# Editing a minibinder against a MarR family protein

The target is a MarR family protein from Lactobacillales, possibly a single domain of it.

Target sequence: MNNQEKQSEELFFLLKNLSNQMNLCFEKRTECSLTRYEIMHILAKKERVLQGDLQRALKIDPAAVTRHLKKLEEEKCIVRERNSQNNREVYVQITPIGLTRMQACQSKTVDTLEQVYQGITNEQRKELTGIVEKISQNISTIN

Starting binder sequence: SVEAALERILEEAKDYGLLDELRQQARELLEVADGPNEEIVAVYERFMDANPNVTPKQRRAANRLALAVIASN

Computed backbone of the complex, before any changes:
Amino acid sequence: MNNQEKQSEELFFLLKNLSNQMNLCFEKRTECSLTRYEIMHILAKKERVLQGDLQRALKIDPAAVTRHLKKLEEEKCIVRERNSQNNREVYVQITPIGLTRMQACQSKTVDTLEQVYQGITNEQRKELTGIVEKISQNISTIN
Amino acid sequence: SVEAALERILEEAKDYGLLDELRQQARELLEVADGPNEEIVAVYERFMDANPNVTPKQRRAANRLALAVIASN
């Protein structure tokens, strides 16, 4: 393996480790799971969302999505409703309890992200976003 | 406005059943609209406790009413 190939592998590990750090940091700072916060954030934008669309947006294992939704449902933060026209489709909707919890996390989220991105300019953040989106798109095309 | 949003939700829900109960929830929500979210959630929970056999449509309407008030804050 040459130096460029080693650097590419190291970058890949760095991104994985950064994702782990972001999840742990977010949960410690906000007392909310980052994934469950993201789920509620998506649901807050629409009356209801297909569970399959949540799975595609979250880009994590479908079994993990199911476990997060079950936890949120147990806490009364969401309700699920099977589509009467298609039994394989399940709609997910945030409840008033869930929206209140998401909003309570939101102020701590803003504060946390301000610190996480400290010293990184808006231009650098936009450039990083484009790079990460390109990597994500490339991964999505691999069978 | 919050009032207009609640009226649109009630109009969409007019054939769901429990319309009088949904209207009462909306009135109670407006009374606490400027208060903490805990009071808004309490109105929603009273509706759900009073109506344990709601259909999915009725529950969705009750959700939407309370969510509209929370979102306006």
């Amino acid at each position: 393996m040459n130096n460029q190939e080693k650097q590419s592998e190291e970058l890949f590990f760095l991104l994985k480790n950064l994702s782990n750090q972001m999840n742990l940091c977010f949960e410690k700072r906000t007392e909310c799971s980052l994934t469950r916060y993201e789920i509620m954030h998506i649901l807050a934008k629409k009356e209801r969302v297909l569970q399959g669309d949540l799975q595609r947006a979250l880009k994590i294992d479908p079994a993990a999505v199911t476990r997060h939704l079950k936890k949120l449902e147990e806490e009364k933060c969401i309700v699920r409703e099977r589509n009467s026209q298609n039994n394989r489709e399940v709609y997910v909707q945030i409840t008033p309890i869930g929206l209140t919890r998401m909003q309570a996390c939101q102020s701590k989220t803003v504060d946390t992200l301000e610190q996480v991105y400290q010293g990184i300019t808006n231009e650098q953040r936009k450039e990083l976003t484009g790079i990460v989106e390109k990597i994500s798109q490339n991964i999505s095309t691999i069978n | 406005s919050v009032e207009a949003a609640l009226e649109r939700i009630l109009e969409e829900a007019k054939d769901y059943g429990l319309l009088d109960e949904l209207r009462q929830q909306a009135r109670e929500l407006l009374e606490v609209a400027d208060g903490p979210n805990e009071e808004i959630v309490a109105v929603y929970e009273r509706f759900m406790d009073a109506n344990p056999n709601v259909t999915p449509k009725q529950r969705r309407a009750a959700n939407r009413l309370a969510l509209a008030v929370i979102a306006s804050n």

All structures and binding effects described here come from prediction rather than measurement.

## 1. R59->E

Binder R59, on helix 4, rests against target V79. After R59->E, the binder is predicted to bind about as before, so the starting design remains the current lead. Glutamate still reaches V79, although binder N37 loses its packing against target T100. Reach may matter more here than charge.

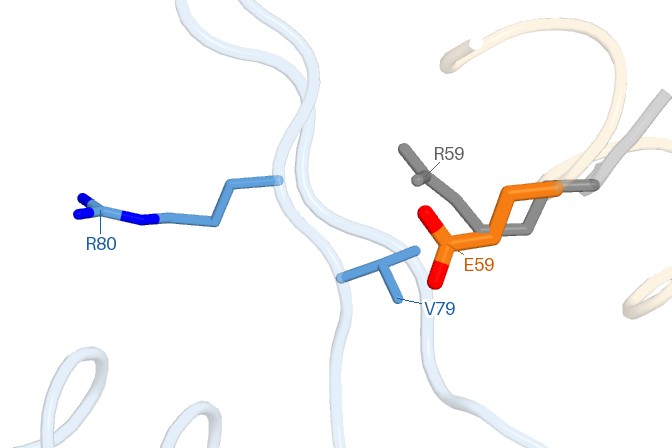
R59->E beside target V79 and R80, with the old side chain gray, the new one orange and target residues blue. In every panel, a dashed line is a polar contact in that particular model; a bond that most other predictions lack is treated as absent in the text.

## 2. N37->K and L67->K

N37, on binder helix 3, touches target T100 and hydrogen-bonds to Q103, while L67, on helix 4, lies against target I94, P96 and L99. Changing both to lysine is predicted to help binding, and this candidate becomes the current lead.

K37 keeps the asparagine's contacts. K67 still covers P96 and L99 and now hydrogen-bonds to the I94 backbone, while binder V41 leaves P96. Lysine plausibly suits this spot by pairing a greasy stem with a donor for a backbone carbonyl, but neither edit can be credited alone.

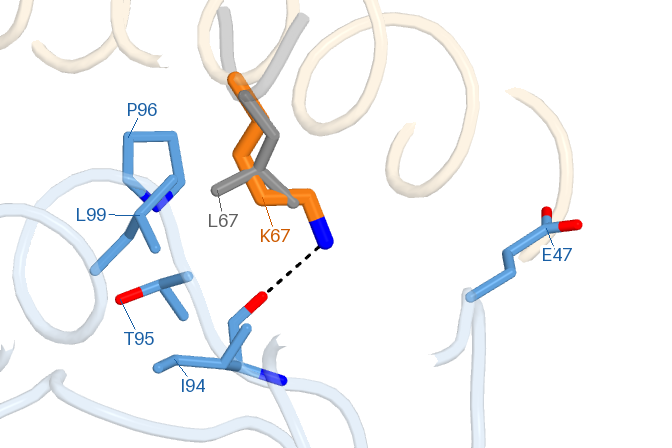
L67->K among target E47, I94, T95, P96 and L99.

## 3. R60->W

Binder R60, on helix 4, forms a salt bridge with target E81 but sits near the like-charged R48. Should R60->W be adopted, the target is expected to be held about as tightly, so arginine stays. Tryptophan leans on target R48 and Q93; binder R64 gains a salt bridge to target E47, and binder K67 packs against I94. These gains and the relieved repulsion may simply offset the lost bridge.

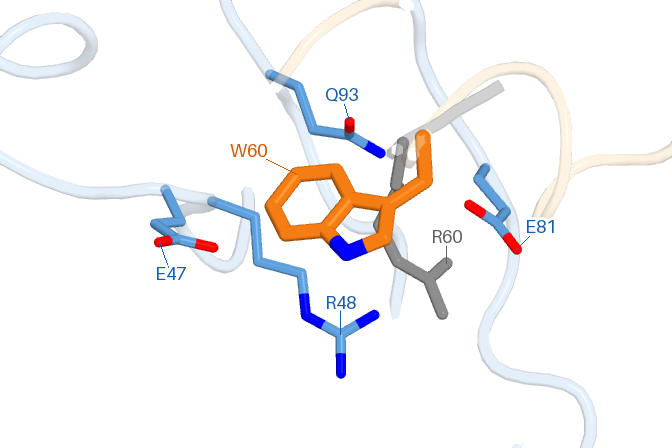
R60->W with target E47, R48, E81 and Q93.

## 4. Y44->F and I70->F

Binder Y44, on helix 3, and I70, on helix 4, both touch target P96, and I70 also meets L99. With phenylalanine at both, predicted affinity is severely compromised, and the pair is dropped. No reliable bound arrangement emerges. The ring may crowd position 70, or the tyrosine hydroxyl may matter; this candidate cannot separate the two.

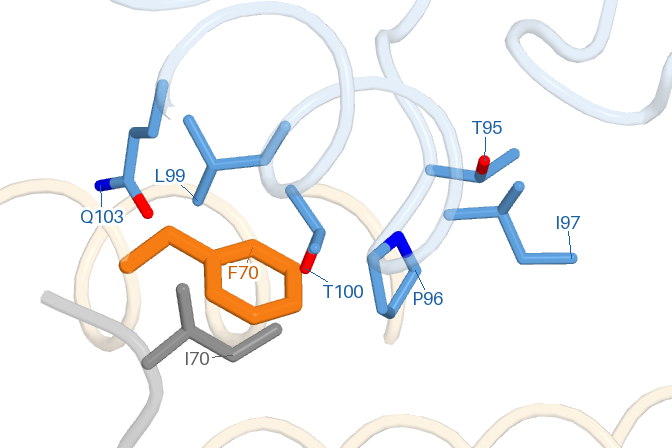
I70->F, overlaid on the earlier design's pose, near target P96, L99, T100 and Q103.

## 5. R59->A

This edit trims the binder arginine lying against target V79 to a methyl group. After R59->A, the binder is predicted to bind more loosely, and the current lead stands. Alanine makes no lasting target contact. Binder N63 gains a hydrogen bond to the target I94 backbone and binder K67 reaches T95, but apparently neither makes up for leaving V79.

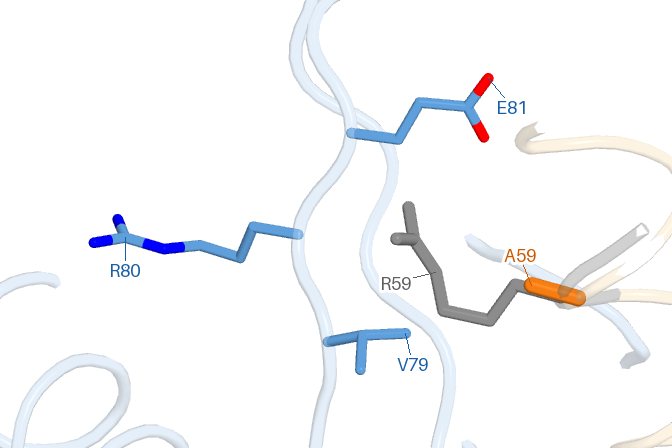
R59->A beside target V79, R80 and E81.

## 6. Q25->M

Q25, on binder helix 2, has no persistent contact with the target. In the prediction, Q25->M seems not to matter for binding, and it is not kept. Methionine also stays out of the interface, which probably explains the indifference.

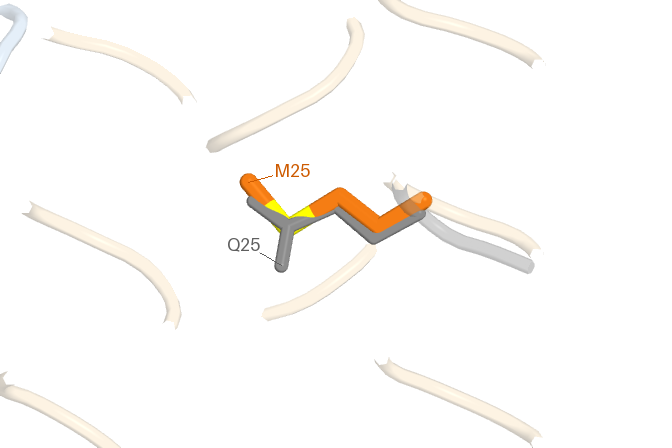
Q25->M, with no target residue near enough to draw.

## 7. N63->M

Binder N63, on helix 4, only grazes target V79 and the stretch from Q93 to P96. With N63->M adopted, the target is predicted to be held more tightly, so the edit joins the current lead. Methionine settles against V79, Q93, T95 and P96, and binder K67 gains contact with T95. A longer, flexible, nonpolar chain seems to fill space that asparagine leaves open.

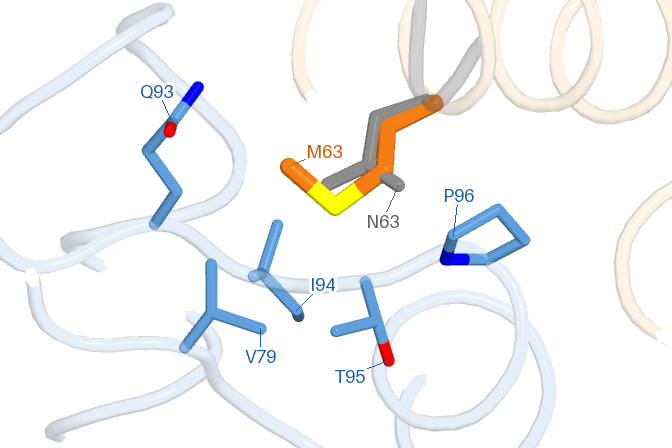
N63->M among target V79, Q93, I94, T95 and P96.

## 8. D15->G

D15 lies in a binder loop and does not engage the target. Predicted affinity with D15->G is essentially unaltered, and aspartate stays. Glycine makes no stable contact either, so this position appears to contribute little.

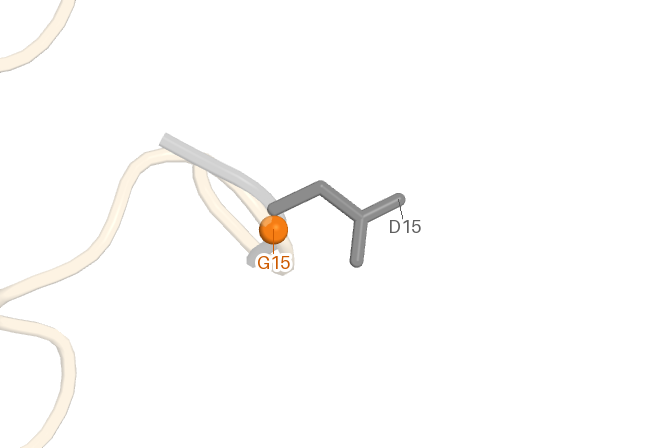
D15->G, with no target residue close enough to show.

## 9. K67->E

Binder K67 hydrogen-bonds to the target I94 backbone and lies along I94, T95, P96 and L99. After K67->E, the binder is expected to bind far more loosely, so lysine is retained. Glutamate keeps the packing but loses the hydrogen bond, and binder E45 parts from target I97. A carboxylate cannot donate to a carbonyl, and its charge is probably unwelcome near target E47.

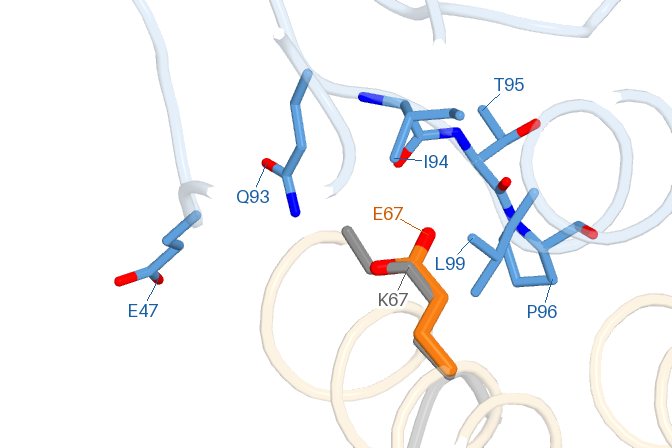
K67->E with target E47, I94, T95, P96 and L99.

## 10. R64->Y

Binder R64, on helix 4, just brushes target E47. R64->Y seems to make little difference to modelled binding and is left out. Tyrosine rests on E47 and hydrogen-bonds to it and to target Q93. Meanwhile binder V41 gains target I97, and binder K67 loses T95. The new hydrogen bonds may do little more than replace bonds to water.

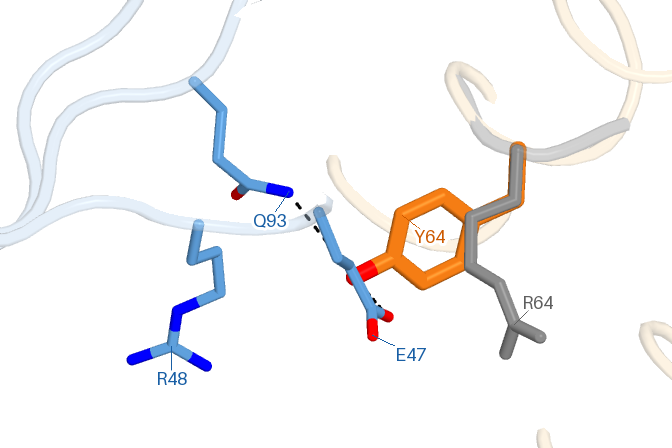
R64->Y near target E47, R48 and Q93.

## 11. R59->V

In the current lead, R59 both touches target V79 and forms a salt bridge with E81. Should R59->V be adopted, the target is expected to be held much more weakly, so arginine stays. The complex is too uncertain to read contacts from. Since glutamate is tolerated in the starting design and alanine is costly later, short reach is a plausible cause, perhaps compounded by valine's poor fit in helices.

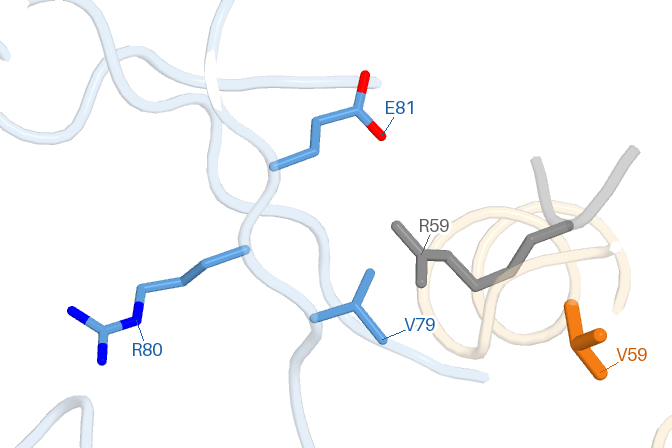
R59->V, superposed on the earlier design's pose, beside target V79, R80 and E81.

## 12. R64->K

This edit preserves the charge of binder R64, which skims target E47. Computed affinity is about unaltered, and the current lead stands. Lysine packs against E47 and forms a salt bridge with it. As with tyrosine, closer contact here seems to buy little.

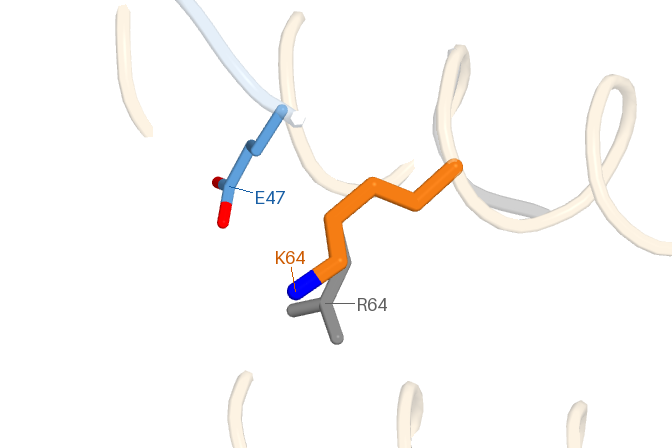
R64->K beside target E47.

## 13. M63->Y

Binder M63 nestles against target V79, Q93, T95 and P96. After M63->Y, the binder is predicted to bind far more loosely, and methionine is kept. Tyrosine touches I94, T95 and P96 but gives up V79 and Q93.

The neighbours shift too: binder R59 loses target V79, and binder R60 loses Q93 and its salt bridge to E81. New contacts from binder V41, P56 and R64, to target P96, E81 and E47 respectively, do not compensate. The rigid ring probably forces the helix to sit differently.

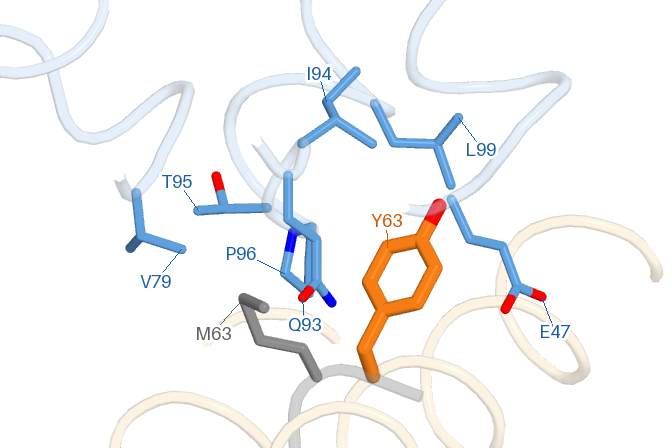
M63->Y among target V79, Q93, I94, T95 and P96.

## 14. I70->D

Binder I70 covers target P96 and L99. I70->D is predicted to hurt binding badly and is discarded. Aspartate makes only glancing contact with L99 and Q103. Binder K37, R60 and K67 lose their packing against target T100, R48 and T95 respectively, though binder R64 gains a salt bridge to E47. A short, charged group is presumably a poor partner for this nonpolar patch.

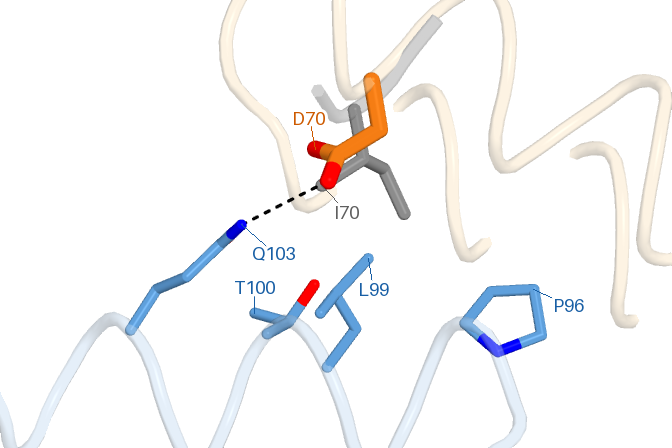
I70->D facing target P96, L99, T100 and Q103.

## 15. R59->K and I70->L

Binder R59 engages target V79 and E81, and binder I70 sits on target P96 and L99; both edits preserve chemical class. Should they be adopted, the target is expected to be held much more weakly, so neither is carried forward. With no dependable placement of the binder, contacts cannot explain the loss. Exact side-chain shape may matter at either position or both.

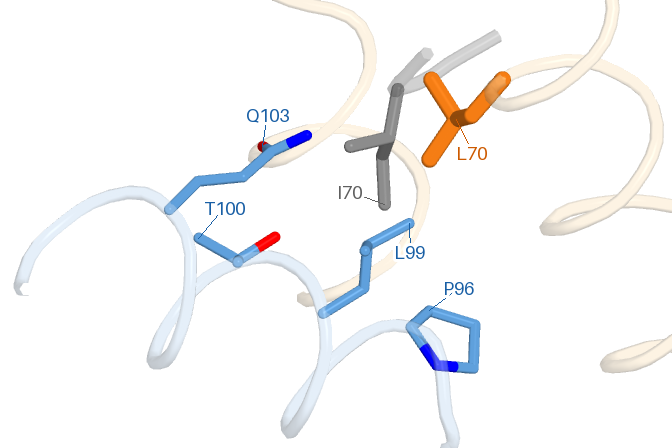
I70->L, overlaid on the earlier design's pose, with target P96, L99, T100 and Q103.

## 16. K67->Y

Binder K67 spans target I94, T95, P96 and L99 and bonds to the I94 backbone. Predicted affinity with K67->Y is severely compromised, and lysine stays. Tyrosine keeps all those contacts, including the hydrogen bond, so they alone do not explain the result. Elsewhere, binder K37 and R60 lose packing against target T100 and R48, while binder V41 gains I97. The ring's bulk or the missing positive charge may be responsible.

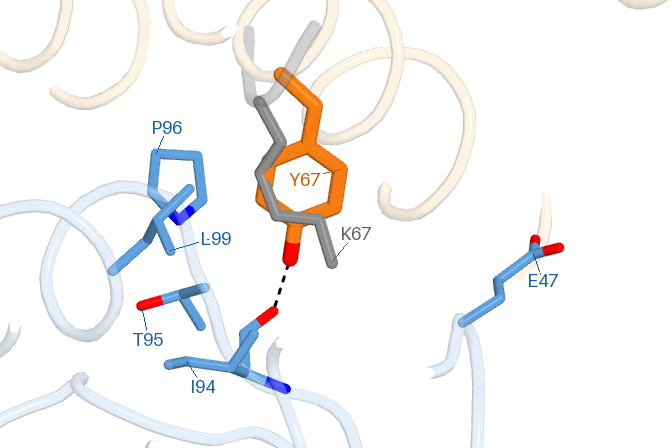
K67->Y among target E47, I94, T95, P96 and L99.

## 17. A71->R

A71, near the end of binder helix 4, has no steady hold on the target. A71->R seems to help modelled binding and enters the current lead. Arginine lies along target L99 and hydrogen-bonds to the backbone of target A44. Its length probably lets it extend the interface without disturbing existing contacts.

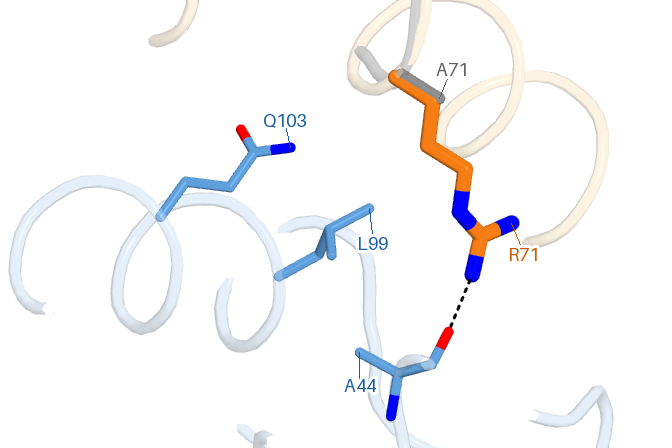
A71->R with target A44, L99 and Q103.

## 18. P56->L

P56, early in binder helix 4, lightly touches target E81. Should P56->L be adopted, the target is predicted to be held more weakly, so proline stays. Leucine actually packs more fully against E81, so lost contact is not the explanation. Proline may help start the helix, or leucine may shield the carboxylate from water.

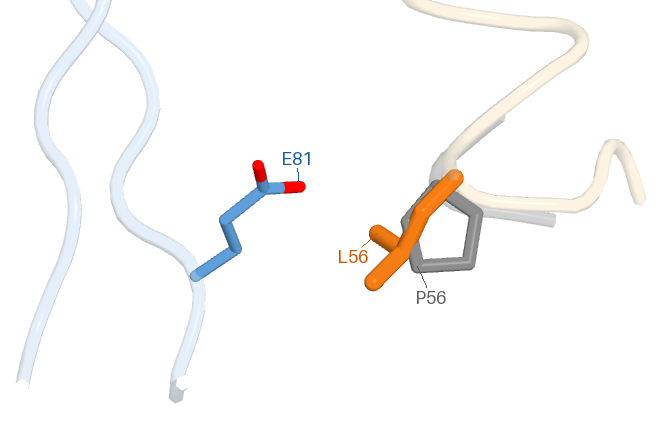
P56->L beside target E81.

## The final design and what the target wants

The best design is candidate 17, which carries N37->K, N63->M, L67->K and A71->R and is predicted to bind far better than the start, with a confidently modelled interface.

Final sequence: SVEAALERILEEAKDYGLLDELRQQARELLEVADGPKEEIVAVYERFMDANPNVTPKQRRAAMRLAKAVIRSN

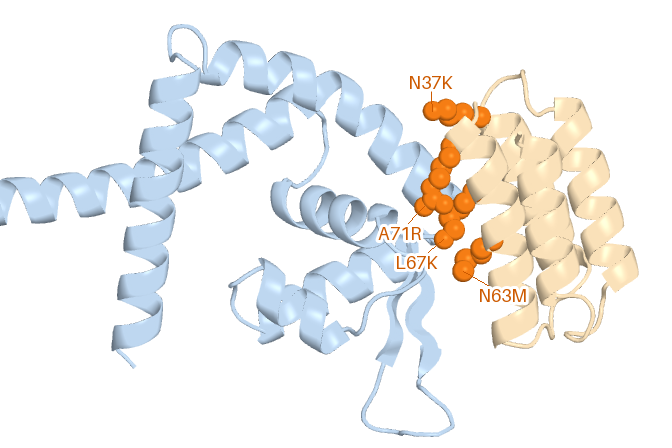
The final complex, with the target pale blue, the binder pale orange and side chains that differ from the start as orange spheres.

The predictions favor a binder whose helix 4 covers the target surface from V79 across P96 to L99. At its centre they prefer flexible, nonpolar methionine at binder position 63 and isoleucine at 70, with A66 also against P96. At 67 and 71 they favor long, basic side chains that lay their stems on L99 and donate hydrogen bonds to the target backbone at I94 and A44. Position 59 appears to need enough length to reach V79, with arginine also pairing with target E81.

Helix 3 supports this face: binder K37 meets target T100 and Q103, Y44 meets P96, and V41 and E45 meet I97. The edits tried at binder positions 60 and 64, and away from the interface at 15 and 25, make little predicted difference.

The predictions disfavor tyrosine at 63 or 67, acidic residues at 67 or 70, short side chains at 59 and leucine in place of P56. Even conservative changes to I70 deserve caution, although those are tested only alongside other edits.